The target is a PTS EIIB type-1 domain-containing protein from Aerococcaceae, possibly just one domain of it: MDNSQIATQIVENIGKENIIDFTKCATRLRFKVKDESIINSALIEALDGVSGTTFLNNQFQVFVALGKIQKVFEEVKAIV

The starting binder was an antibody Fv: VH: QVQLQQSGPELVKPGASVKISCKASGYNFAEYFTNWVKQRPGQGLEWIGRIIAYNDKTNYSEKFKGKATLTADKSSSTAYMHLSSLTSVDSAVYFCARDSHASPSPHEIDYWGQGTSVTVSS VL: DILLTQSPAILSVSPGERVSLSCRASQSVLNFLHWYQQRTNGSPRPLIKYSSILESGIPSRFSGSGSGTDFTLNINSVESEDIADYFCQQRLFDVTTFGAGTKLELK

Modelled complex:
Amino acid sequence: MDNSQIATQIVENIGKENIIDFTKCATRLRFKVKDESIINSALIEALDGVSGTTFLNNQFQVFVALGKIQKVFEEVKAIV
Amino acid sequence: QVQLQQSGPELVKPGASVKISCKASGYNFAEYFTNWVKQRPGQGLEWIGRIIAYNDKTNYSEKFKGKATLTADKSSSTAYMHLSSLTSVDSAVYFCARDSHASPSPHEIDYWGQGTSVTVSS
Amino acid sequence: DILLTQSPAILSVSPGERVSLSCRASQSVLNFLHWYQQRTNGSPRPLIKYSSILESGIPSRFSGSGSGTDFTLNINSVESEDIADYFCQQRLFDVTTFGAGTKLELK
């Protein structure tokens, strides 16, 4: 999967309308969401370049490979 | 109701292979990871790996790479584990187990199969 | 891999006693530490998730605590049905590990 496909699948599985805000740190995309219980995190964890998800600090966080995270973040920004 | 029904006991000779099945019911099988866990008699649990039938993505414990191969069939809601080149150390009970979708992620295991006994006889 | 060390390996108790079972991680797993009960010849049963959240249907005599590297499972008054093996599991990333277990037995 290229970075655009990864970003599209992340946003699709969170739900575009479910995203309030998003940012990143060095290792994670961080999403503030309306309802975390509707997110199918297993389908996000199934993506190439994703090593896990976690819900911490009232954010849904997606671990993305270091070589991909900046580009995936920019692709998410273009969609949302 | 969520159920994981595993195939019956296997008695096999050294060097043989075995394929264990885990049939899921009561949930959308394709969208959940299914884990496989080994337990030798009187011993603890060892995680083998997991698979999601949505796209057949797998994660394996390094110890079990080359020993175990995980596959899944969406249409029958069944996960499979193939064990190759069996020796006495492979004699164990093998469980399949589903990852929860409850919050928060990452998820714990919430349902376990009944276990499949594999005995490798000399 | 994150190593989980459970102690004691075997704990002998009388009914009604309070017991504490330890699980220590080789590095922080935050609160992503879960406990399972396994009776003789049974499958593991979810007991406590995320260090301290009791699974549905588990008696209130069970509790869990801890975060980071040190975790505890408590049974405040042991009953005969609690005789089992107890395993901790960490799932912080895509590789999970289990502890070797604590066997709880009657004196």
């Amino acid at each position: 999967m290229d970075n655009s496909q990864i970003a599209t699948q992340i946003v699709e599985n969170i739900g575009k309308e479910n995203i309030i805000d998003f940012t990143k740190c060095a290792t994670r995309l961080r999403f503030k969401v309306k309802d975390e219980s509707i997110i199918n995190s297993a389908l996000i964890e199934a993506l190439d370049g994703v090593s896990g998800t976690t819900f911490l600090n009232n954010q849904f966080q997606v671990f993305v490979a270091l070589g991909k995270i900046q580009k995936v973040f920019e692709e998410v920004k273009a969609i949302v | 109701q969520v159920q994981l029904q595993q195939s019956g006991p296997e008695l096999v000779k050294p060097g043989a292979s075995v394929k264990i099945s885990c049939k899921a019911s009561g949930y959308n099988f394709a969208e959940y990871f299914t884990n496989w866990v080994k337990q030798r008699p009187g011993q603890g649990l060892e995680w083998i790996g997991r698979i999601i039938a949505y796209n057949d993505k797998t994660n394996y414990s390094e110890k079990f790479k080359g020993k175990a191969t995980l596959t899944a069939d969406k249409s029958s809601s069944t996960a499979y584990m193939h064990l190759s080149s069996l020796t006495s150390v492979d004699s164990a009970v093998y469980f399949c187990a589903r990852d929860s979708h409850a919050s928060p992620s990452p998820h714990e295991i919430d349902y376990w199969g009944q276990g499949t006994s594999v005995t490798v006889s000399s | 891999d994150i190593l989980l060390t459970q102690s004691p390996a075997i704990l002998s108790v009388s009914p009604g006693e309070r017991v504490s079972l330890s699980c220590r991680a080789s590095q922080s797993v935050l609160n992503f530490l879960h406990w399972y009960q396994q009776r003789t010849n049974g499958s593991p049963r979810p007991l406590i998730k995320y260090s301290s959240i009791l699974e549905s249907g588990i008696p209130s005599r069970f509790s869990g605590s801890g975060s980071g590297t040190d975790f505890t499972l408590n049974i405040n008054s042991v009953e005969s049905e609690d005789i089992a093996d107890y395993f901790c599991q960490q799932r912080l990333f895509d590789v999970t590990t289990f502890g070797a277990g604590t066997k709880l037995e009657l004196k």

Residues are numbered sequentially along each chain, not by an antibody scheme. All structures and binding outcomes below were computed, and none was measured at the bench.

The site combined a helical stretch around target S41 to A46 with strands carrying T53 to L56 and F63. Heavy-chain CDR-H1 and CDR-H2 covered the helix, CDR-H3 reached from helix to strand, and the light chain lay against target L56 and F63 and formed a salt bridge with E45. Each mutant was built on, and compared with, the best design so far, called the incumbent.

## Mutant 1

Heavy-chain F33L/Y54F/S105T ranked far lower than the starting design. F33 had packed against target A42 and E45, Y54 against L43, and S105 had hydrogen-bonded to T53 and the F55 backbone. The mutant had no reliable predicted pose, so the loss could not be traced to any one of these conservative-looking changes.

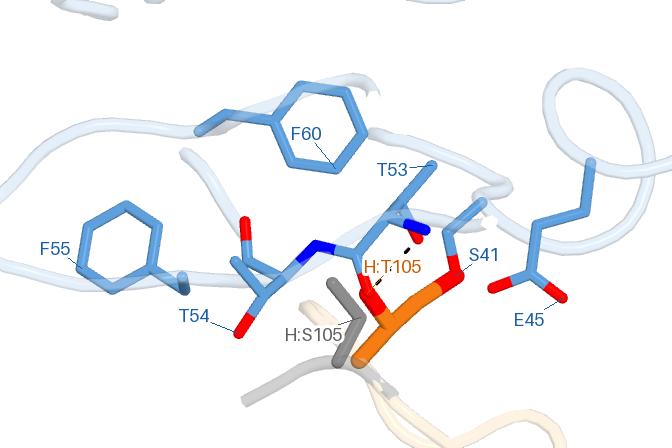
Heavy-chain S105T near target T53, T54 and F55, with the old side chain gray, the new one orange and target residues blue. The close-ups each come from a single predicted structure, whose polar contacts are dashed; some don't hold up in repeat predictions, and the text doesn't count them.

## Mutant 2

Heavy-chain H101Y left the ranking essentially unchanged and was not kept. In CDR-H3, the histidine had only grazed target N40 and A42. The larger tyrosine packed against N40, but this brought no predicted benefit.

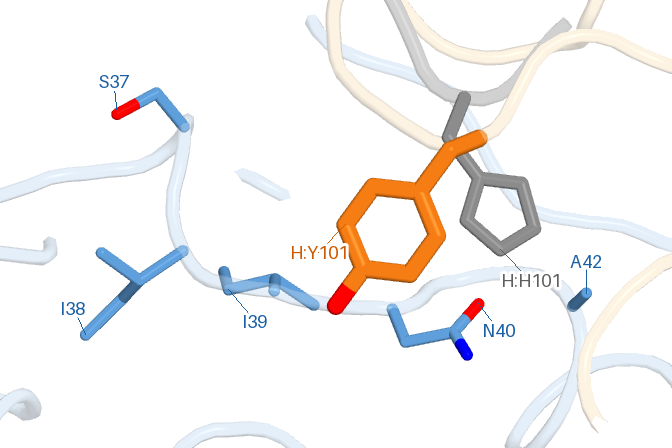
Heavy-chain H101Y beside target N40 and A42.

## Mutant 3

The calculation disfavored heavy-chain S103G. The serine had only brushed target E36. Glycine made a backbone hydrogen bond to S41, while heavy-chain F33 lost its packing on A42. Glycine frees the backbone, and the extra flexibility may have unsettled the fit.

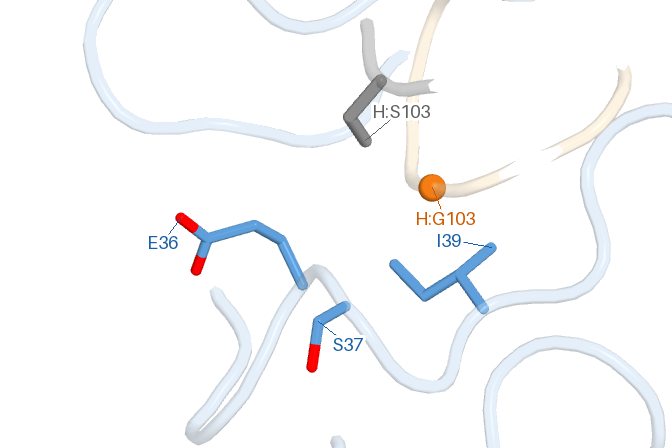
Heavy-chain S103G near target E36, S37 and I39, with the old binder laid onto the new pose.

## Mutant 4

Heavy-chain N55F with light-chain R91L/D94E ranked far lower. N55 had hydrogen-bonded to the target A46 backbone, R91 had paired with E45, and D94 had lightly touched S51. Neither phenylalanine nor leucine can supply those polar bonds, a plausible cost, but no dependable pose emerged to confirm it.

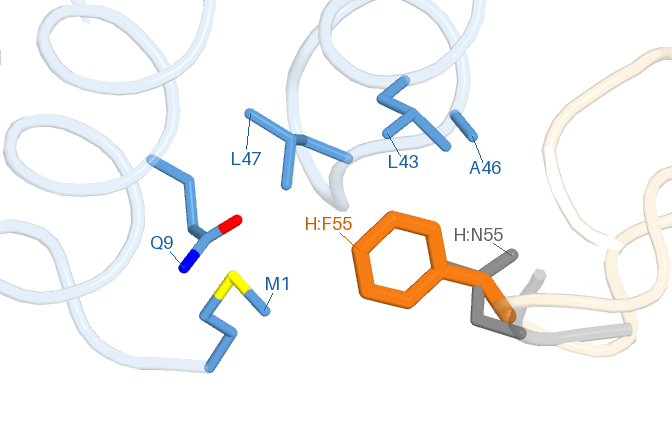
Heavy-chain N55F near target L43, A46 and L47.

## Mutant 5

Heavy-chain F33G was strongly disfavored by the calculation, which could no longer place the antibody with confidence. This lone mutation removed the CDR-H1 ring that had rested on target A42 and E45. Alanine leaves a helix surface open to a large side chain, and the ring probably anchored the binder there.

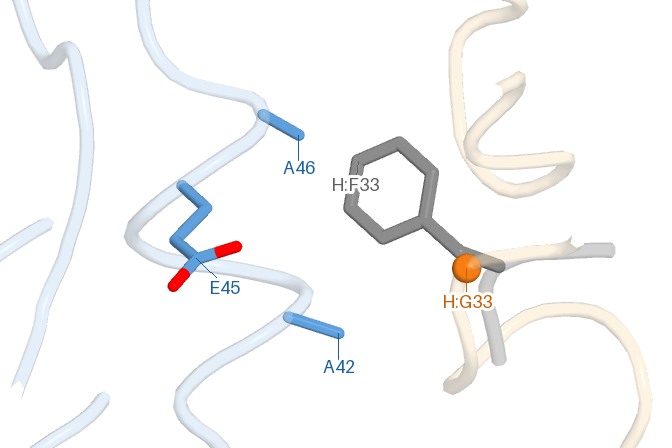
Heavy-chain F33G opposite target A42, E45 and A46.

## Mutant 6

Heavy-chain S103Y with light-chain F32Y/R91Y ranked about level with the incumbent and was set aside. Y103 packed on target E36 and F55. Light-chain Y32 traded packing on L56 for packing and a hydrogen bond at T54, which heavy-chain P106 no longer contacted. Y91 gave up the salt bridge to E45, but heavy-chain R50 formed one, perhaps compensating.

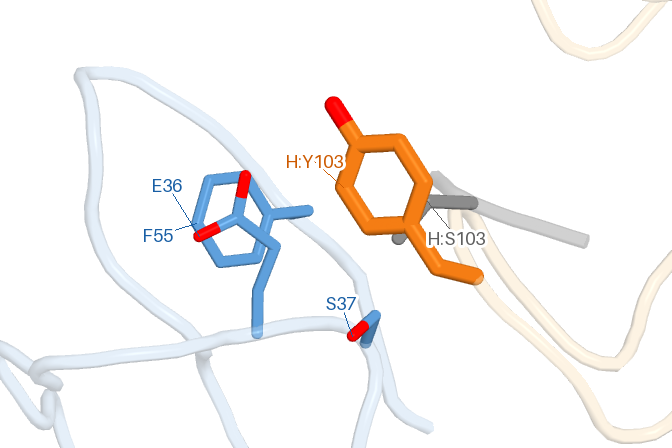
Heavy-chain S103Y near target E36, S37 and F55.

## Mutant 7

Light-chain L30Y ranked higher and became the incumbent. Both the old and new CDR-L1 residues packed on target L56. With the partner unchanged, the likely explanation was that a broad aromatic ring covered this hydrophobic side chain better than leucine did.

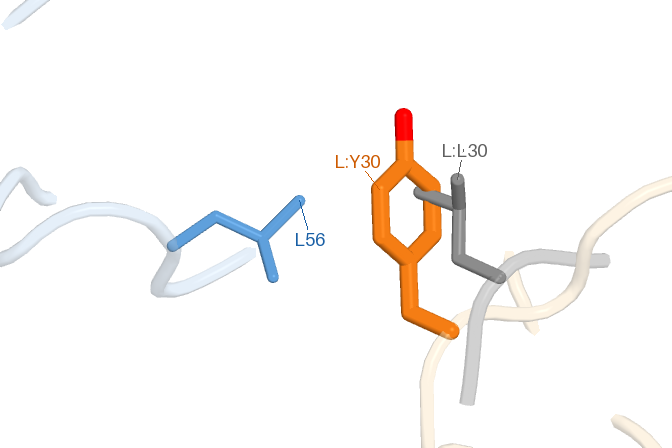
Light-chain L30Y against target L56.

## Mutant 8

Heavy-chain S103G, now alongside light-chain Y30, ranked lower. Where serine had skimmed target E36 and S37, glycine formed backbone hydrogen bonds with I39 and S41, and heavy-chain P104 gained packing on E36 and F60. However, heavy-chain S105 lost its bonds to T53 and F55. The loop appeared to have exchanged its hold on the strand for less useful contacts.

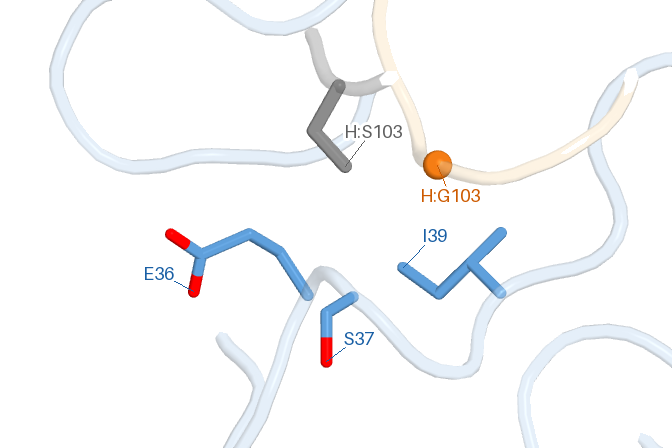
Heavy-chain S103G near target E36, S37 and I39.

## Mutant 9

The calculation favored heavy-chain E31T/A102S, and both mutations were carried forward. T31 packed on target L43 as the glutamate had, and position 102 had no persistent contact before or after. Heavy-chain R50 gained a salt bridge to E45. Removing a negative charge near this acidic helix may have helped, though the two mutations were not tested separately.

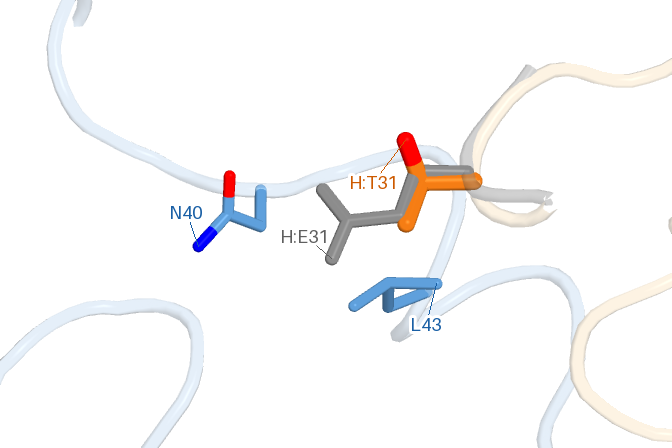
Heavy-chain E31T beside target N40 and L43.

## Mutant 10

Heavy-chain H101N/S103G ranked below the incumbent. H101 had grazed target A42 and S103 had hydrogen-bonded to E36, but neither replacement held a contact. The heavy-chain R50 salt bridge also disappeared, along with packing of heavy-chain P104 on F55 and light-chain F32 on T54, suggesting a disturbance beyond the mutated residues.

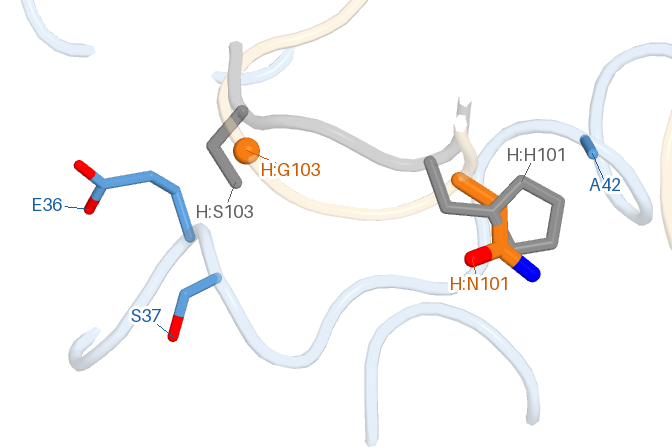
Heavy-chain H101N/S103G near target E36, S37 and A42.

## Mutant 11

Heavy-chain H101N/P104R with light-chain I53T made no appreciable difference to the ranking, and the incumbent stayed. N101 packed on target N40 and bonded to S41 through its backbone. R104 kept proline's packing on F55 and added a salt bridge to E36, while light-chain position 53 remained out of contact. Heavy-chain S105 lost its bonds to T53 and F55, possibly cancelling the gains.

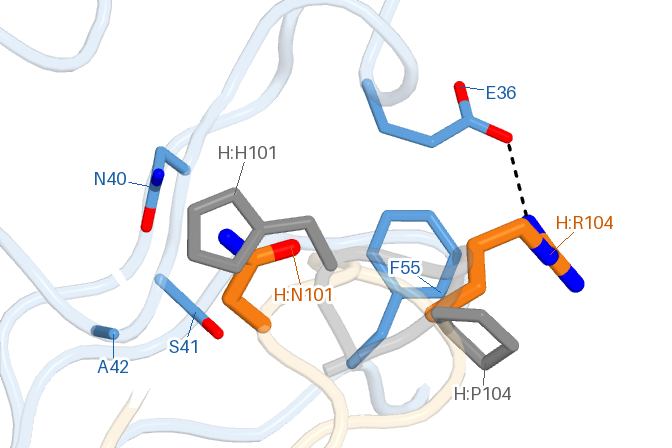
Heavy-chain H101N/P104R among target E36, N40, S41 and F55.

## Mutant 12

Heavy-chain F33M/N55W/H107L ranked far lower. M33 still packed on the helix. W55 gave up the hydrogen bond to target A46 but bonded to the L43 backbone and spread over M1, Q9, L43 and L47. L107 lost histidine's bond to S41. Heavy-chain R50 lost its salt bridge, and K57 exchanged its bonds to the E45 and L47 backbone for bonding to A46. The added hydrophobic contact apparently could not repay this polar disruption.

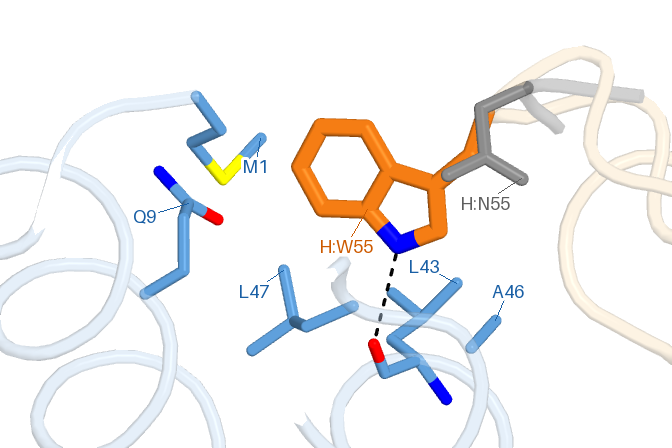
Heavy-chain N55W near target M1, Q9, L43, A46 and L47.

## Mutant 13

Light-chain D94F ranked about the same and was not adopted. In CDR-L3, the aspartate had packed on target S51 and shared a backbone hydrogen bond with it. Phenylalanine retained only the packing, and contacts from heavy-chain S103 to E36 and light-chain F32 to T54 lapsed. A small polar partner probably offered the ring little to gain.

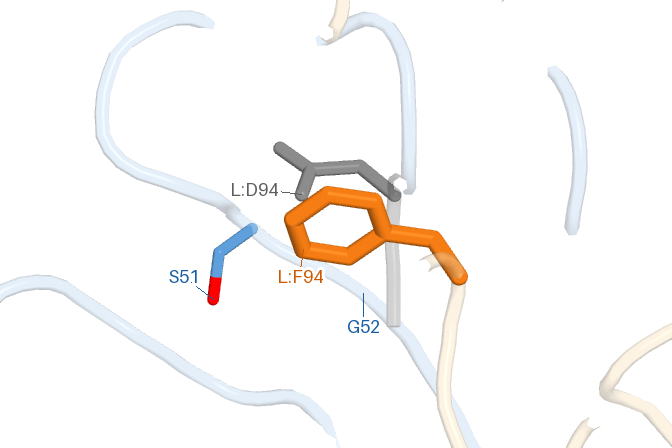
Light-chain D94F beside target S51 and G52.

## Mutant 14

Heavy-chain S100A/P106L with light-chain F32M was favored by the calculation and became the incumbent. Position 100 made no lasting contact either way, and L106 packed on target T54 as proline had. M32 merely brushed T54, whereas phenylalanine had packed on T54 and L56.

Elsewhere in the heavy chain, T31 and H101 gained hydrogen bonds to target N40, while S103 lost its bond to E36, S105 its bond to T53, and P104 its packing on F55. Replacing the rigid proline may have let CDR-H3 settle toward N40, but credit belongs to the group.

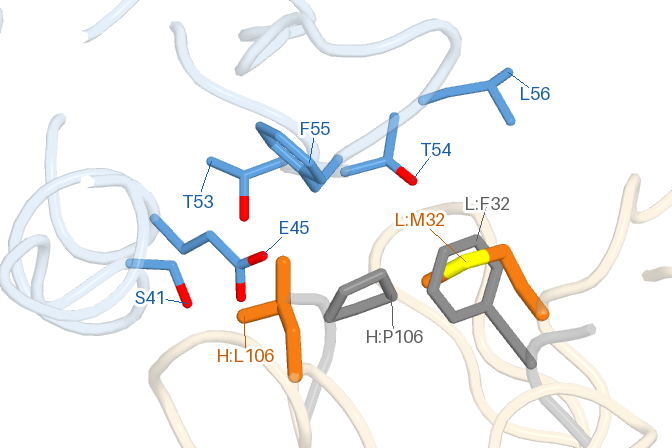
Heavy-chain P106L and light-chain F32M near target T53, T54, F55 and L56.

## Mutant 15

Heavy-chain S103G/P104R with light-chain D94F ranked lower. G103 replaced packing on target E36 with a backbone hydrogen bond. R104 formed a salt bridge with E36 and packed on F55, where proline had been out of contact, and F94 again lacked the backbone bond to S51. Meanwhile, heavy-chain F33 lost its packing on E45 and K57 its bonds to E45 and L47, which may have outweighed the new charge pair.

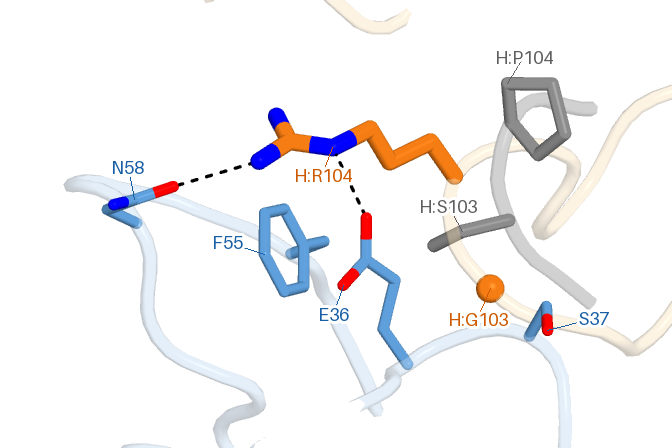
Heavy-chain S103G/P104R near target E36, S37 and F55.

## Mutant 16

The calculation strongly disfavored heavy-chain H101N/P104R. N101 kept the backbone bonds to target S41 and packing on N40, but lost histidine's hydrogen bond to N40 and packing on A42. R104 again paired with E36, and heavy-chain S102 lost its bond to I39. These mutations had been tolerated in mutant 11, when H101 hardly engaged the target and so perhaps had less to lose. The contacts did not fully explain the size of the drop.

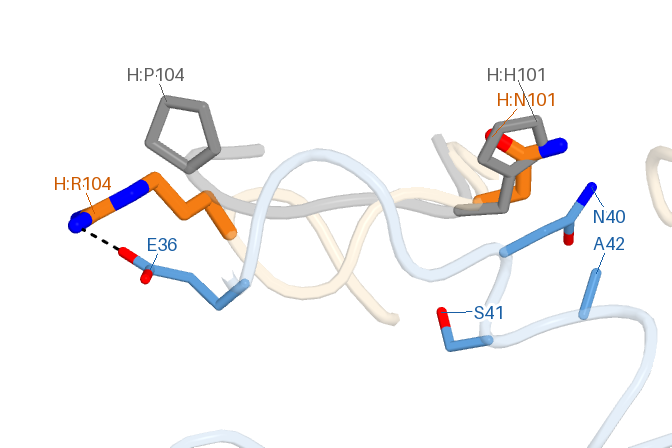
Heavy-chain H101N/P104R near target E36, N40, S41 and A42.

## What the target wants

The best design was mutant 14, carrying heavy-chain E31T/S100A/A102S/P106L and light-chain L30Y/F32M. It ranked far higher than the start, with a confidently predicted interface.

Its sequence was: VH: QVQLQQSGPELVKPGASVKISCKASGYNFATYFTNWVKQRPGQGLEWIGRIIAYNDKTNYSEKFKGKATLTADKSSSTAYMHLSSLTSVDSAVYFCARDAHSSPSLHEIDYWGQGTSVTVSS VL: DILLTQSPAILSVSPGERVSLSCRASQSVYNMLHWYQQRTNGSPRPLIKYSSILESGIPSRFSGSGSGTDFTLNINSVESEDIADYFCQQRLFDVTTFGAGTKLELK

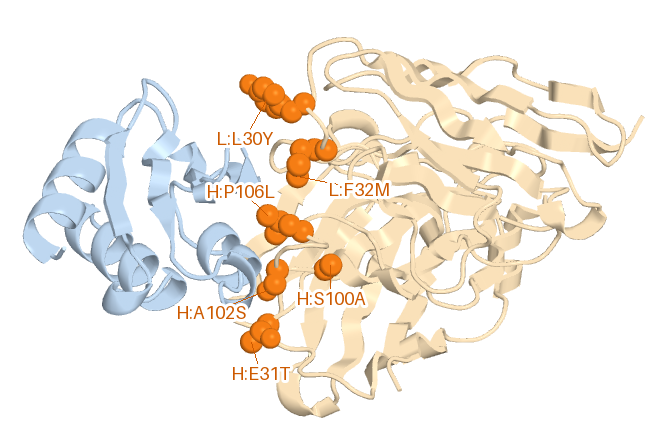
The final complex, with the target pale blue, the binder pale orange and side chains that differ from the start as orange spheres.

The predictions favored hydrophobic cover on both helix and strands. Target A42 and E45 took the ring of heavy-chain F33, and target L56 preferred tyrosine to leucine at light-chain position 30. These were the clearest lessons from single mutations. Heavy-chain T31 and Y54 on target L43, heavy-chain L106 on T54 and light-chain F93 on F63 extended the packing.

Around that packing, the favored design placed positive charges and hydrogen-bonding groups. Heavy-chain R50 and light-chain R91 paired with target E45, and heavy-chain N55 and K57 bonded to the backbone at the helix end. Heavy-chain H101 engaged target N40 and S41, and H107 bonded to E45 and T53. Evidence for these roles came mostly from modelled contacts and combined mutations.

The predictions argued against glycine at heavy-chain positions 33 and 103. Less directly, they discouraged replacing heavy-chain F33 at all or putting bulky aromatics at heavy-chain position 55. A salt bridge from heavy-chain R104 to target E36 never accompanied a higher rank, so any new contact should be weighed against those it displaces.